# Replacements in a minibinder against an IS200-like transposase domain

The binder covered a mostly helical surface of the transposase IS200-like domain-containing protein from Acidobacteriota. Leucines and aromatic rings formed a hydrophobic patch there, alongside several acidic side chains and a serine-bearing loop.

Target sequence: MPSPRFPYIPGELQFITSSVYRRAPLFRSERFCRCFADTLAEARKATGSLLIGWVLMPDHFHLLLKPESAEATSRIIQRLKSRTATSILKELRENQDRKWRRKMLARLALPPAVHDESHHRLWQRRFYPYGIYSEKKQLEKLDYMHHNPVARRLVSSPGEWSWSSWRFYFLEDSTLIAMDRVG

Starting minibinder, 71 residues: MSKKEKLKEEKRRLIERWGKRFGFTLEEFYSGKGPNFKKPSLRFYFFLRLTKIARKIKEEEEEEEEEEEEE

A model of the two together, with the target as the first chain:
């Protein structure tokens, strides 16, 4: 079922959460993190949505976007998910001599009753948009995203986690992903 | 010093003052090993202060780009 959240209002920011299928911790792989980051950067450019914040966790991501329309959010998310799924599943399938990759591929396997062209799924089908209407809530979500890796005990400080917008906001570093500010 | 350079120094001084109070160096901050404030209100206030300076730096960069394009 679709997630009942606030309806889209032109000019609002949207906080997006999406998870890897069966919460496989794919993004413990630096190679897959780089694939995600590169794809996110390309998707931002291609769809025209403003990328305000992000964090990539081992088994899910959060984005803070300012879309031009309700359809723009769906486009950037679908593009991101489709392209990362194609690329990452291809690598997992082609390099099964590594135990970790076999485990990840097995976890991503669809049940036999599912009849589609793919026997695997990378992402859960749904994403959970949440509307942001104030600068205070914007900054709170950015803080939440940047500290999520610390809260999950992946690193000791938020700057040690390369896969978030912390470096953009604290170090003015856009080298990984070009990003945007609002207000 | 230019306006942009003055703002970057203001940012550095802010980081140094907070580092002295909360136990991190400028080097640790820029390497990403720096602040892990346990208290969320301190994290938010520090982030707010840095964000205000960063916005001013960005405004100076945009003004510089506009002046170059007019030439």
């Amino acid at each position: 079922m679709p997630s009942p959240r606030f309806p889209y209002i032109p000019g609002e920011l949207q906080f997006i959460t999406s998870s890897v299928y069966r919460r496989a911790p794919l993004f413990r792989s630096e190679r897959f993190c780089r694939c995600f980051a590169d794809t996110l950067a390309e998707a931002r450019k291609a769809t025209g949505s403003l990328l305000i914040g992000w964090v990539l966790m081992p088994d899910h991501f959060h984005l803070l976007l300012k879309p031009e329309s309700a359809e723009a959010t769906s486009r950037i998310i679908q593009r991101l998910k489709s392209r990362t799924a194609t690329s990452i599943l291809k690598e997992l399938r082609e390099n099964q001599d590594r135990k970790w990759r076999r485990k990840m591929l097995a976890r991503l396997a669809l049940p036999p009753a599912v009849h589609d062209e793919s026997h695997h799924r990378l992402w859960q089908r749904r994403f959970y948009p949440y509307g942001i209407y104030s600068e205070k809530k914007q900054l709170e979500k950015l803080d939440y995203m940047h500290h999520n890796p610390v809260a999950r005990r992946l690193v000791s400080s938020p700057g040690e986690w390369s896969w978030s917008s912390w470096r953009f906001y604290f170090l003015e570093d856009s080298t990984l992903i070009a990003m945007d500010r609002v207000g | 010093m230019s306006k942009k350079e003055k703002l970057k120094e203001e940012k550095r001084r802010l980081i140094e003052r907070w580092g002295k109070r909360f136990g991190f160096t400028l080097e640790e901050f820029y390497s990403g090993k720096g602040p892990n404030f346990k208290k969320p209100s301190l994290r938010f206030y520090f982030f707010l202060r840095l964000t205000k300076i960063a916005r001013k730096i960005k405004e100076e960069e945009e003004e510089e780009e506009e002046e170059e394009e007019e030439e």

All structures were computer models, and all effects on binding were predicted from them rather than measured.

In the starting model, binder helices 2 and 3 laid hydrophobic side chains against the target, while the loop between them hydrogen-bonded to target S156, S157 and E160. Helix 1 reached target F170 and E172. A script chose the replacements, all in the binder, and applied them to the running best, which at first was the starting design.

## Design 1: Y30→F

Variant Y30→F had a predicted target affinity similar to that of the running best. Binder Y30, in helix 2, rested against target L171, and phenylalanine did the same. The replacement removed only the hydroxyl, which suggested that the ring was enough for this contact. It was not carried forward.

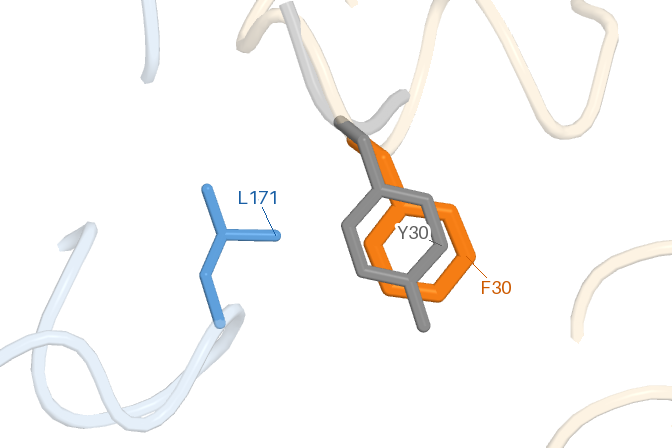
Binder Y30→F beside target L171, with the old side chain in gray, the new one in orange and the target residue in blue. The close-ups each come from a single predicted structure, whose polar contacts are dashed; the description keeps to bonds found in a majority of the models.

## Design 2: F47→W and I57→N

The F47→W, I57→N variant was predicted to bind far less avidly than the running best. Binder F47, in helix 3, had nestled among target L139, L142, Y169 and F170, whereas I57, farther along that helix, only grazed target E172. The variant could not be placed reliably on the target, so its contacts were unknown. The larger indole may have crowded the hydrophobic patch, but asparagine also suits helices poorly, and the two effects could not be separated. Neither replacement was kept.

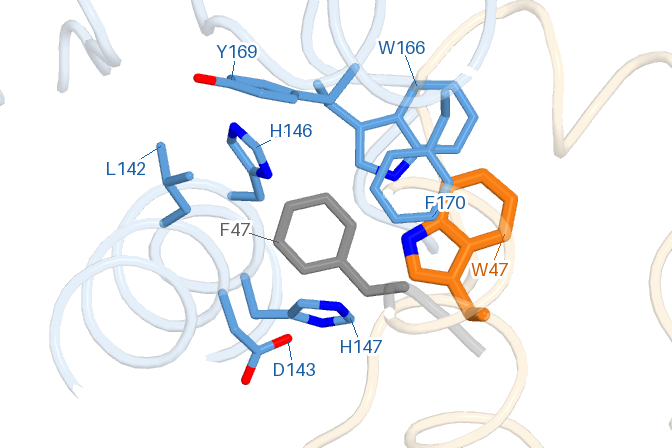
Binder F47→W, laid onto the earlier pose, among target L142, D143, H146, H147, W166, Y169 and F170.

## Design 3: R55→N

In terms of predicted binding, R55→N left the binder on par with the running best. Binder R55, in helix 3, had formed a salt bridge with target E135. The shorter, neutral asparagine hydrogen-bonded to target R181 instead, and binder N36 stopped packing against target S156. The gain and the losses may have roughly cancelled. The starting design remained the running best.

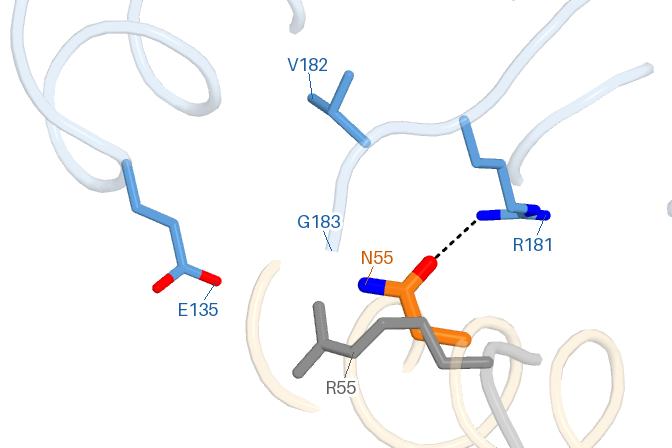
Binder R55→N near target E135, R181, V182 and G183.

## Design 4: F47→A and A54→V

With F47→A and A54→V, the binder was expected to bind the target less avidly. Alanine removed the ring that had met target L139, L142, Y169 and F170. Valine added a branched side chain to helix 3 where A54 had only brushed target E172 and R181. No dependable binding arrangement emerged. Lost hydrophobic burial was a plausible cause, though valine could have contributed, and both replacements were dropped.

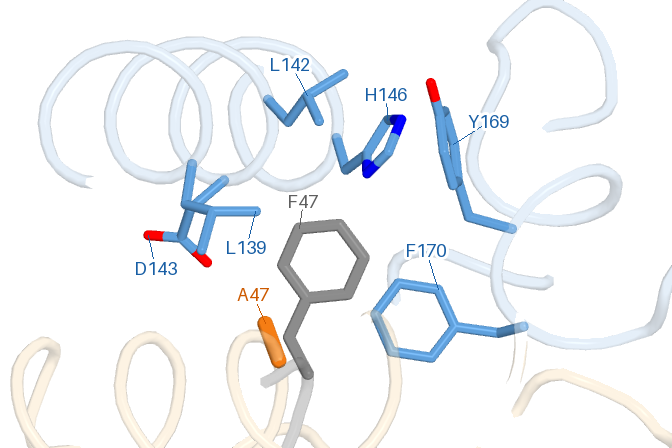
Binder F47→A among target L139, L142, D143, H146, Y169 and F170.

## Design 5: F46→I

For variant F46→I, computed target affinity was far lower than for the running best. Binder F46, in helix 3, had leaned on target F170, and with isoleucine the binder's position became uncertain. Because this replacement came alone, it suggested that hydrophobicity was not enough here: a short, branched side chain probably could not reproduce the fit of one aromatic ring against another. F46 was retained.

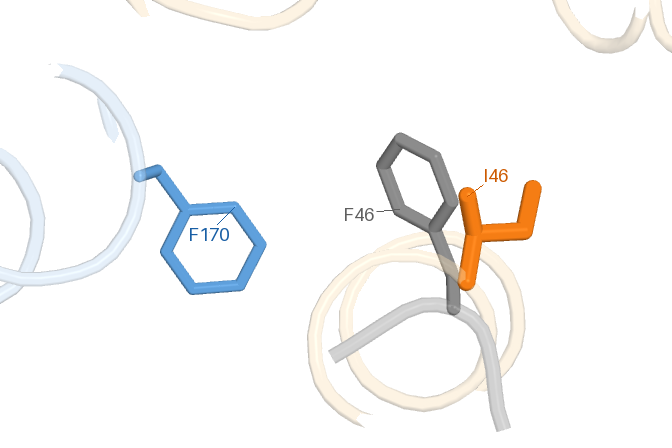
Binder F46→I, laid onto the earlier pose, beside target F170.

## Design 6: G34→A and R55→K

The G34→A, R55→K variant was modelled as binding far more avidly than the running best. In the binder loop, G34 had skimmed target S157, and alanine lightly touched both S157 and W166. In helix 3, lysine lay against target G183 in place of arginine's salt bridge to target E135.

These modest changes did not explain so large a gain. Alanine may have steadied the loop, since it allows fewer backbone conformations than glycine, but neither replacement was tested alone. Both were carried forward in the new running best.

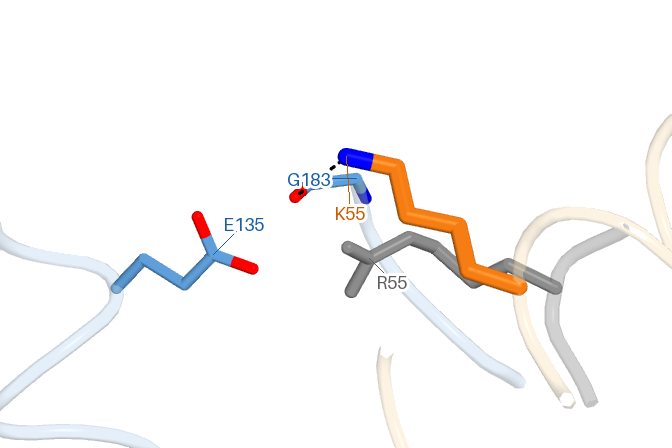
Binder R55→K near target E135 and G183.

## Design 7: G32→L and F47→L

Together, G32→L and F47→L made the binder far inferior to the running best in predicted binding. The backbone of binder loop residue G32 had hydrogen-bonded to target S157 and to the backbone of E160, while binder F47 had covered the patch around target L142 and Y169. The models gave no trustworthy placement for the variant. Leucine might have been too bulky in the loop, a poor substitute for the ring in helix 3, or both. The pair was discarded.

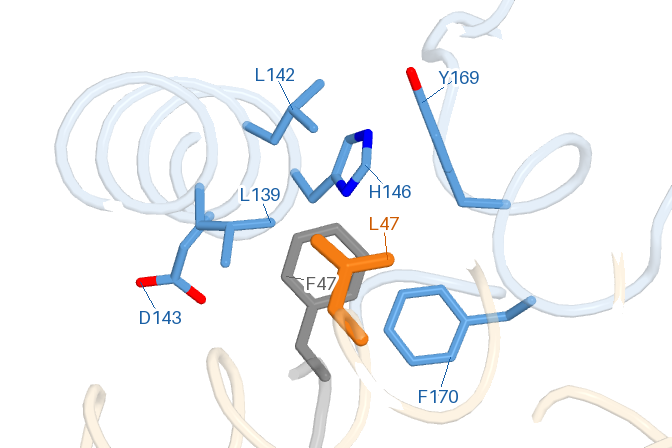
Binder F47→L among target L139, L142, D143, H146, Y169 and F170.

## Design 8: T51→N

With T51→N, the binder was predicted to bind the target much more avidly. Binder T51, in helix 3, had made only glancing contact with target L139 and R181. Asparagine formed a hydrogen bond to R181, and binder K55, a helical turn away, gained a salt bridge with target E135.

An asparagine amide reaches farther than a threonine hydroxyl, and its oxygen is a good acceptor for arginine. That reach probably helped secure this polar part of the interface. The variant became the running best, carrying A34, N51 and K55.

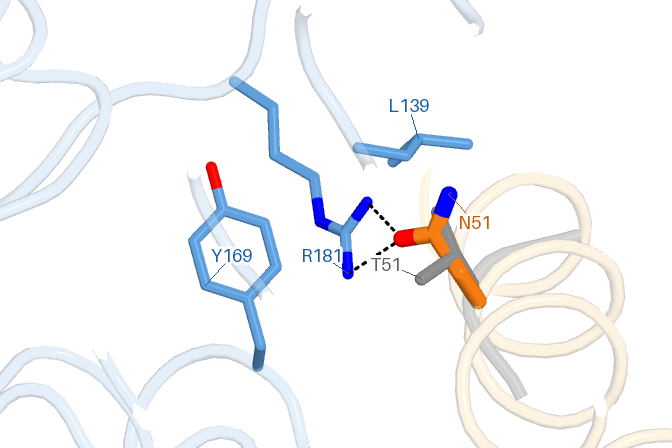
Binder T51→N near target L139, Y169 and R181.

## Design 9: F44→Y and K58→E

Variant F44→Y, K58→E had a far lower predicted affinity than the running best. Binder F44, in helix 3, had lain across target L139, E140 and D143, whereas tyrosine met K136 and L139 in a shifted pose. Binder R43 lost its hydrogen bond to target H147, and K55 its salt bridge to target E135.

Position 58, also in helix 3, made no lasting target contact before or after. The added hydroxyl may have displaced the helix, although an effect of the charge reversal could not be excluded. Neither replacement was adopted.

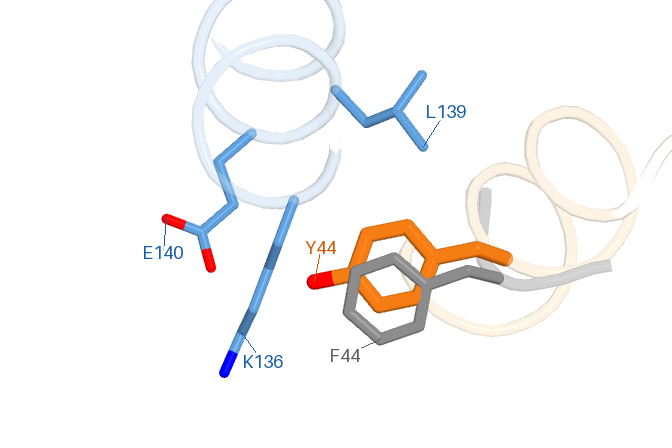
Binder F44→Y near target K136, L139 and E140, with the old binder laid onto the new pose.

## Design 10: Y30→Q

The Y30→Q variant was expected to bind much less avidly than the running best. The binder's tyrosine had covered target L171, and the glutamine variant found no well-defined position on the target. Since phenylalanine had been tolerated in the starting design, the ring seemed to be what mattered. A flexible, polar amide would offer leucine much less nonpolar surface. Y30 stayed.

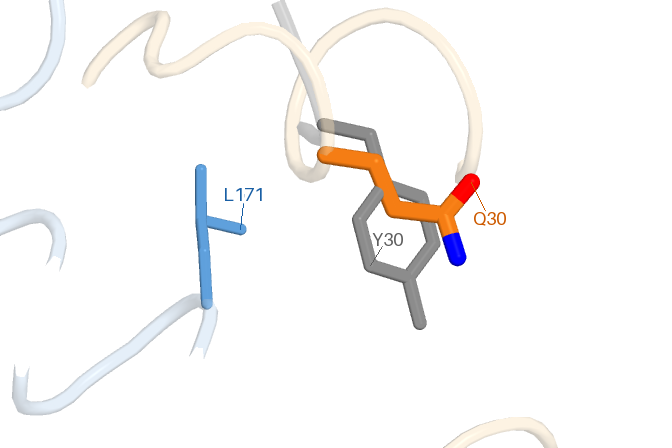
Binder Y30→Q, laid onto the earlier pose, beside target L171.

## Design 11: G32→A

In terms of modelled binding, G32→A made the binder far inferior to the running best. Alanine preserved the loop's backbone hydrogen bonds to target S157 and E160 and added packing against target G159, so the contacts did not account for the loss. Where two backbones approach this closely, even a methyl group may cause strain, or the loop may need a conformation that favors glycine. G32 was retained.

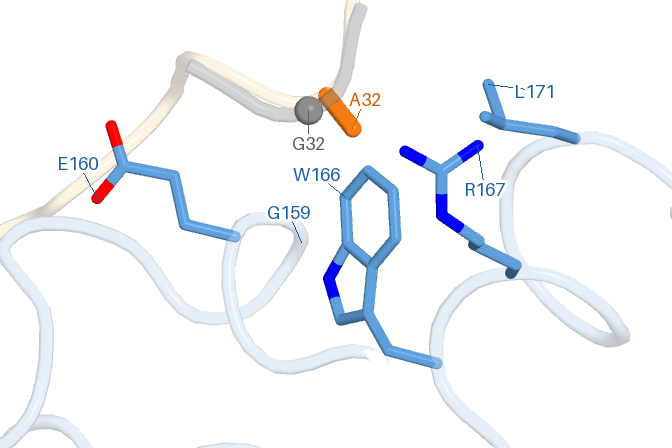
Binder G32→A among target G159, E160, W166, R167 and L171.

## Design 12: G32→A and K58→E

With G32→A and K58→E, the binder was predicted to hold the target far less avidly. Binder A32 again met target G159, but this time lacked glycine's hydrogen bonds to S157 and E160. Binder N36 also lost its hydrogen bond and packing with target S156.

In helix 3, E58 gained packing and a salt bridge with target R181, where K58 had had no stable partner, and binder K55 also settled against R181. These additions apparently could not offset the disturbed loop, a reading consistent with G32→A alone. The running best was unchanged.

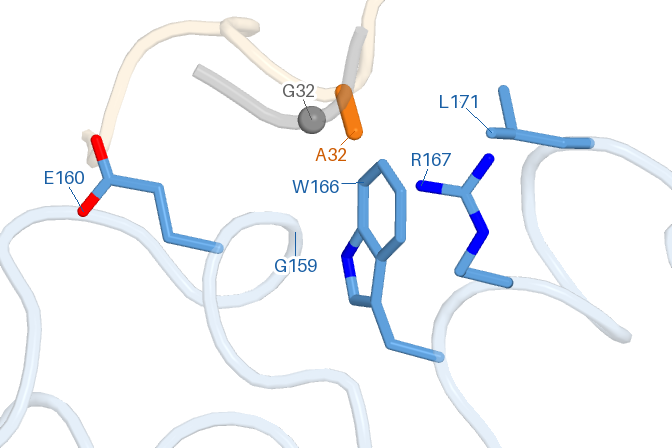
Binder G32→A with target G159, E160, W166, R167 and L171.

## Design 13: K11→R and F47→Y

The computed affinity of variant K11→R, F47→Y was far below that of the running best. Binder K11, in helix 1, had hydrogen-bonded to the backbone of target F170 and formed a salt bridge with E172. The new complex was too uncertain to assign contacts. Tyrosine at binder position 47 may have pushed a hydroxyl into the hydrophobic patch, but its share of the loss was not isolated. Both replacements were set aside.

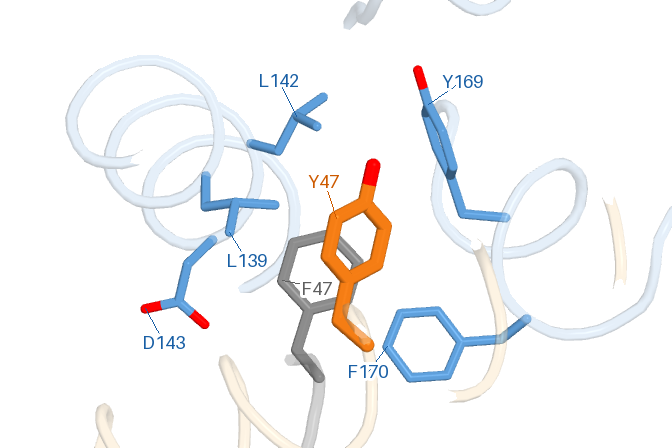
Binder F47→Y among target L139, L142, D143, Y169 and F170.

## Design 14: F29→I

The F29→I variant was predicted to bind far less avidly than the running best. Binder F29, in helix 2, had spanned target W166, F170 and L171, and the isoleucine variant could not be positioned with confidence. As at binder position 46, a smaller aliphatic side chain seemed unable to stand in for a broad ring against the target's aromatic residues. F29 was kept.

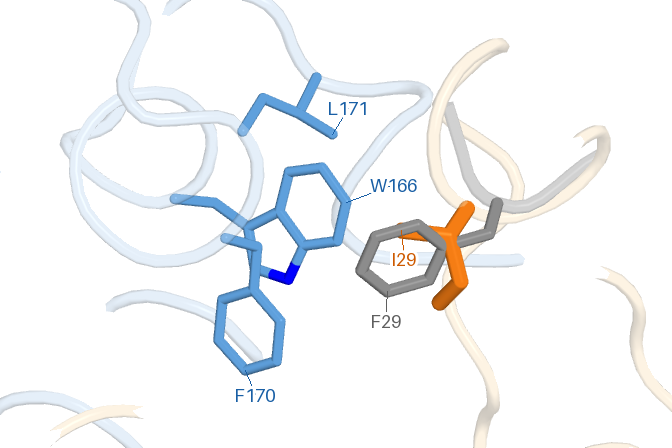
Binder F29→I beside target W166, F170 and L171.

## Design 15: K11→R and F37→L

In predicted binding, K11→R with F37→L made the binder inferior to the running best. Arginine kept the hydrogen bond to the backbone of target F170 but lost the salt bridge with E172. Binder loop position 37 had no persistent target contact with either side chain.

The loop's contacts nevertheless changed: binder A34 gained a backbone hydrogen bond to target S157, and binder N36 left target S156 to hydrogen-bond with H147 and touch P158. Binder F44 also lost contact with target D143. Either the missing salt bridge or the altered loop could have been responsible, and neither replacement was carried forward.

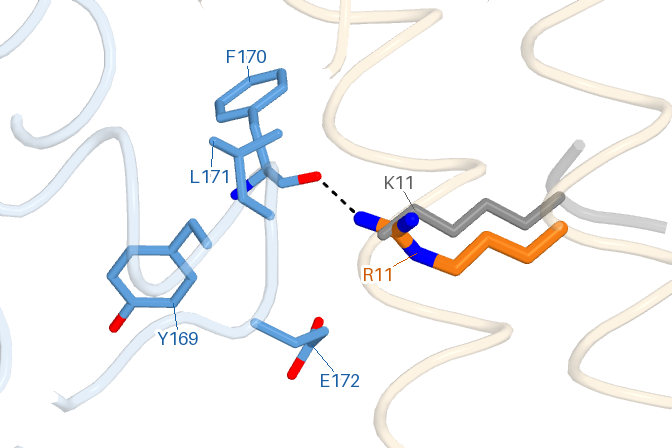
Binder K11→R near target Y169, F170, L171 and E172.

## Design 16: Y30→K and F44→Y

With Y30→K and F44→Y, the binder was expected to bind much less avidly than the running best. Lysine put a charged chain in place of the ring on target L171, and tyrosine added a hydroxyl to the ring on target L139, E140 and D143. No reliable complex resulted. Both positions had featured in earlier losses, so either could have contributed. The pair was dropped.

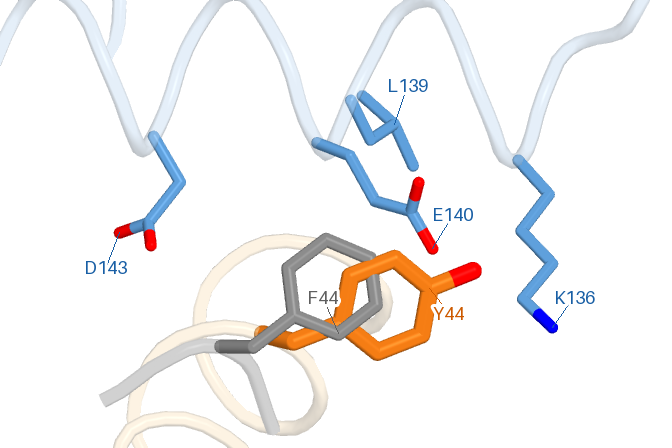
Binder F44→Y near target K136, L139, E140 and D143.

## The overall best

Design 8, carrying G34→A, T51→N and R55→K, was the overall best. Its interface was modelled with confidence, and its predicted binding was far better than that of the starting design.

Final sequence: MSKKEKLKEEKRRLIERWGKRFGFTLEEFYSGKAPNFKKPSLRFYFFLRLNKIAKKIKEEEEEEEEEEEEE

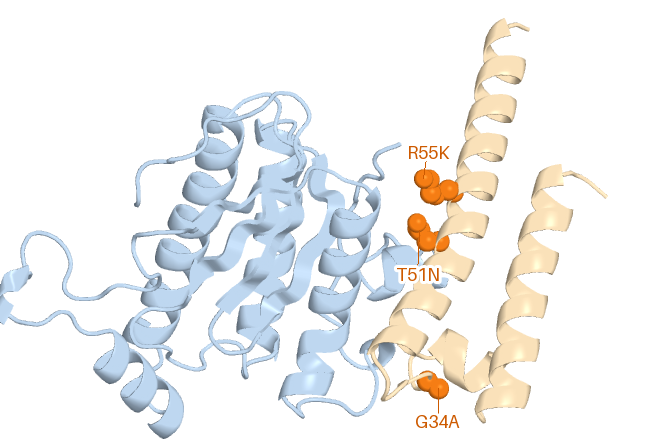
The final complex, with the target in pale blue, the binder in pale orange and the side chains from G34→A, T51→N and R55→K as orange spheres.

## What this target wants from a binder

The predictions favored an aromatic core: binder F29 and F46 against target F170, F47 among target L139, L142, Y169 and F170, and tyrosine or phenylalanine at position 30 over target L171. Binder F44, L48 and L50 extended this packing. They also favored glycine at binder position 32, its backbone bonded to target S157 and E160.

Around the core, the favored design paired binder K11 with target E172, R43 with target D143 and H147, N51 with target R181, and K55 with target E135. Asparagine at 51 was the only gain traced to a single replacement, while A34 and K55 were supported as a pair.

The predictions argued against isoleucine at binder position 29 or 46, glutamine at 30, and even alanine at 32. Every design that replaced F47 or put tyrosine at 44 or arginine at 11 also lost ground, though always alongside another replacement. Overall, they favored preserving the rings and G32 while refining the polar contacts around them.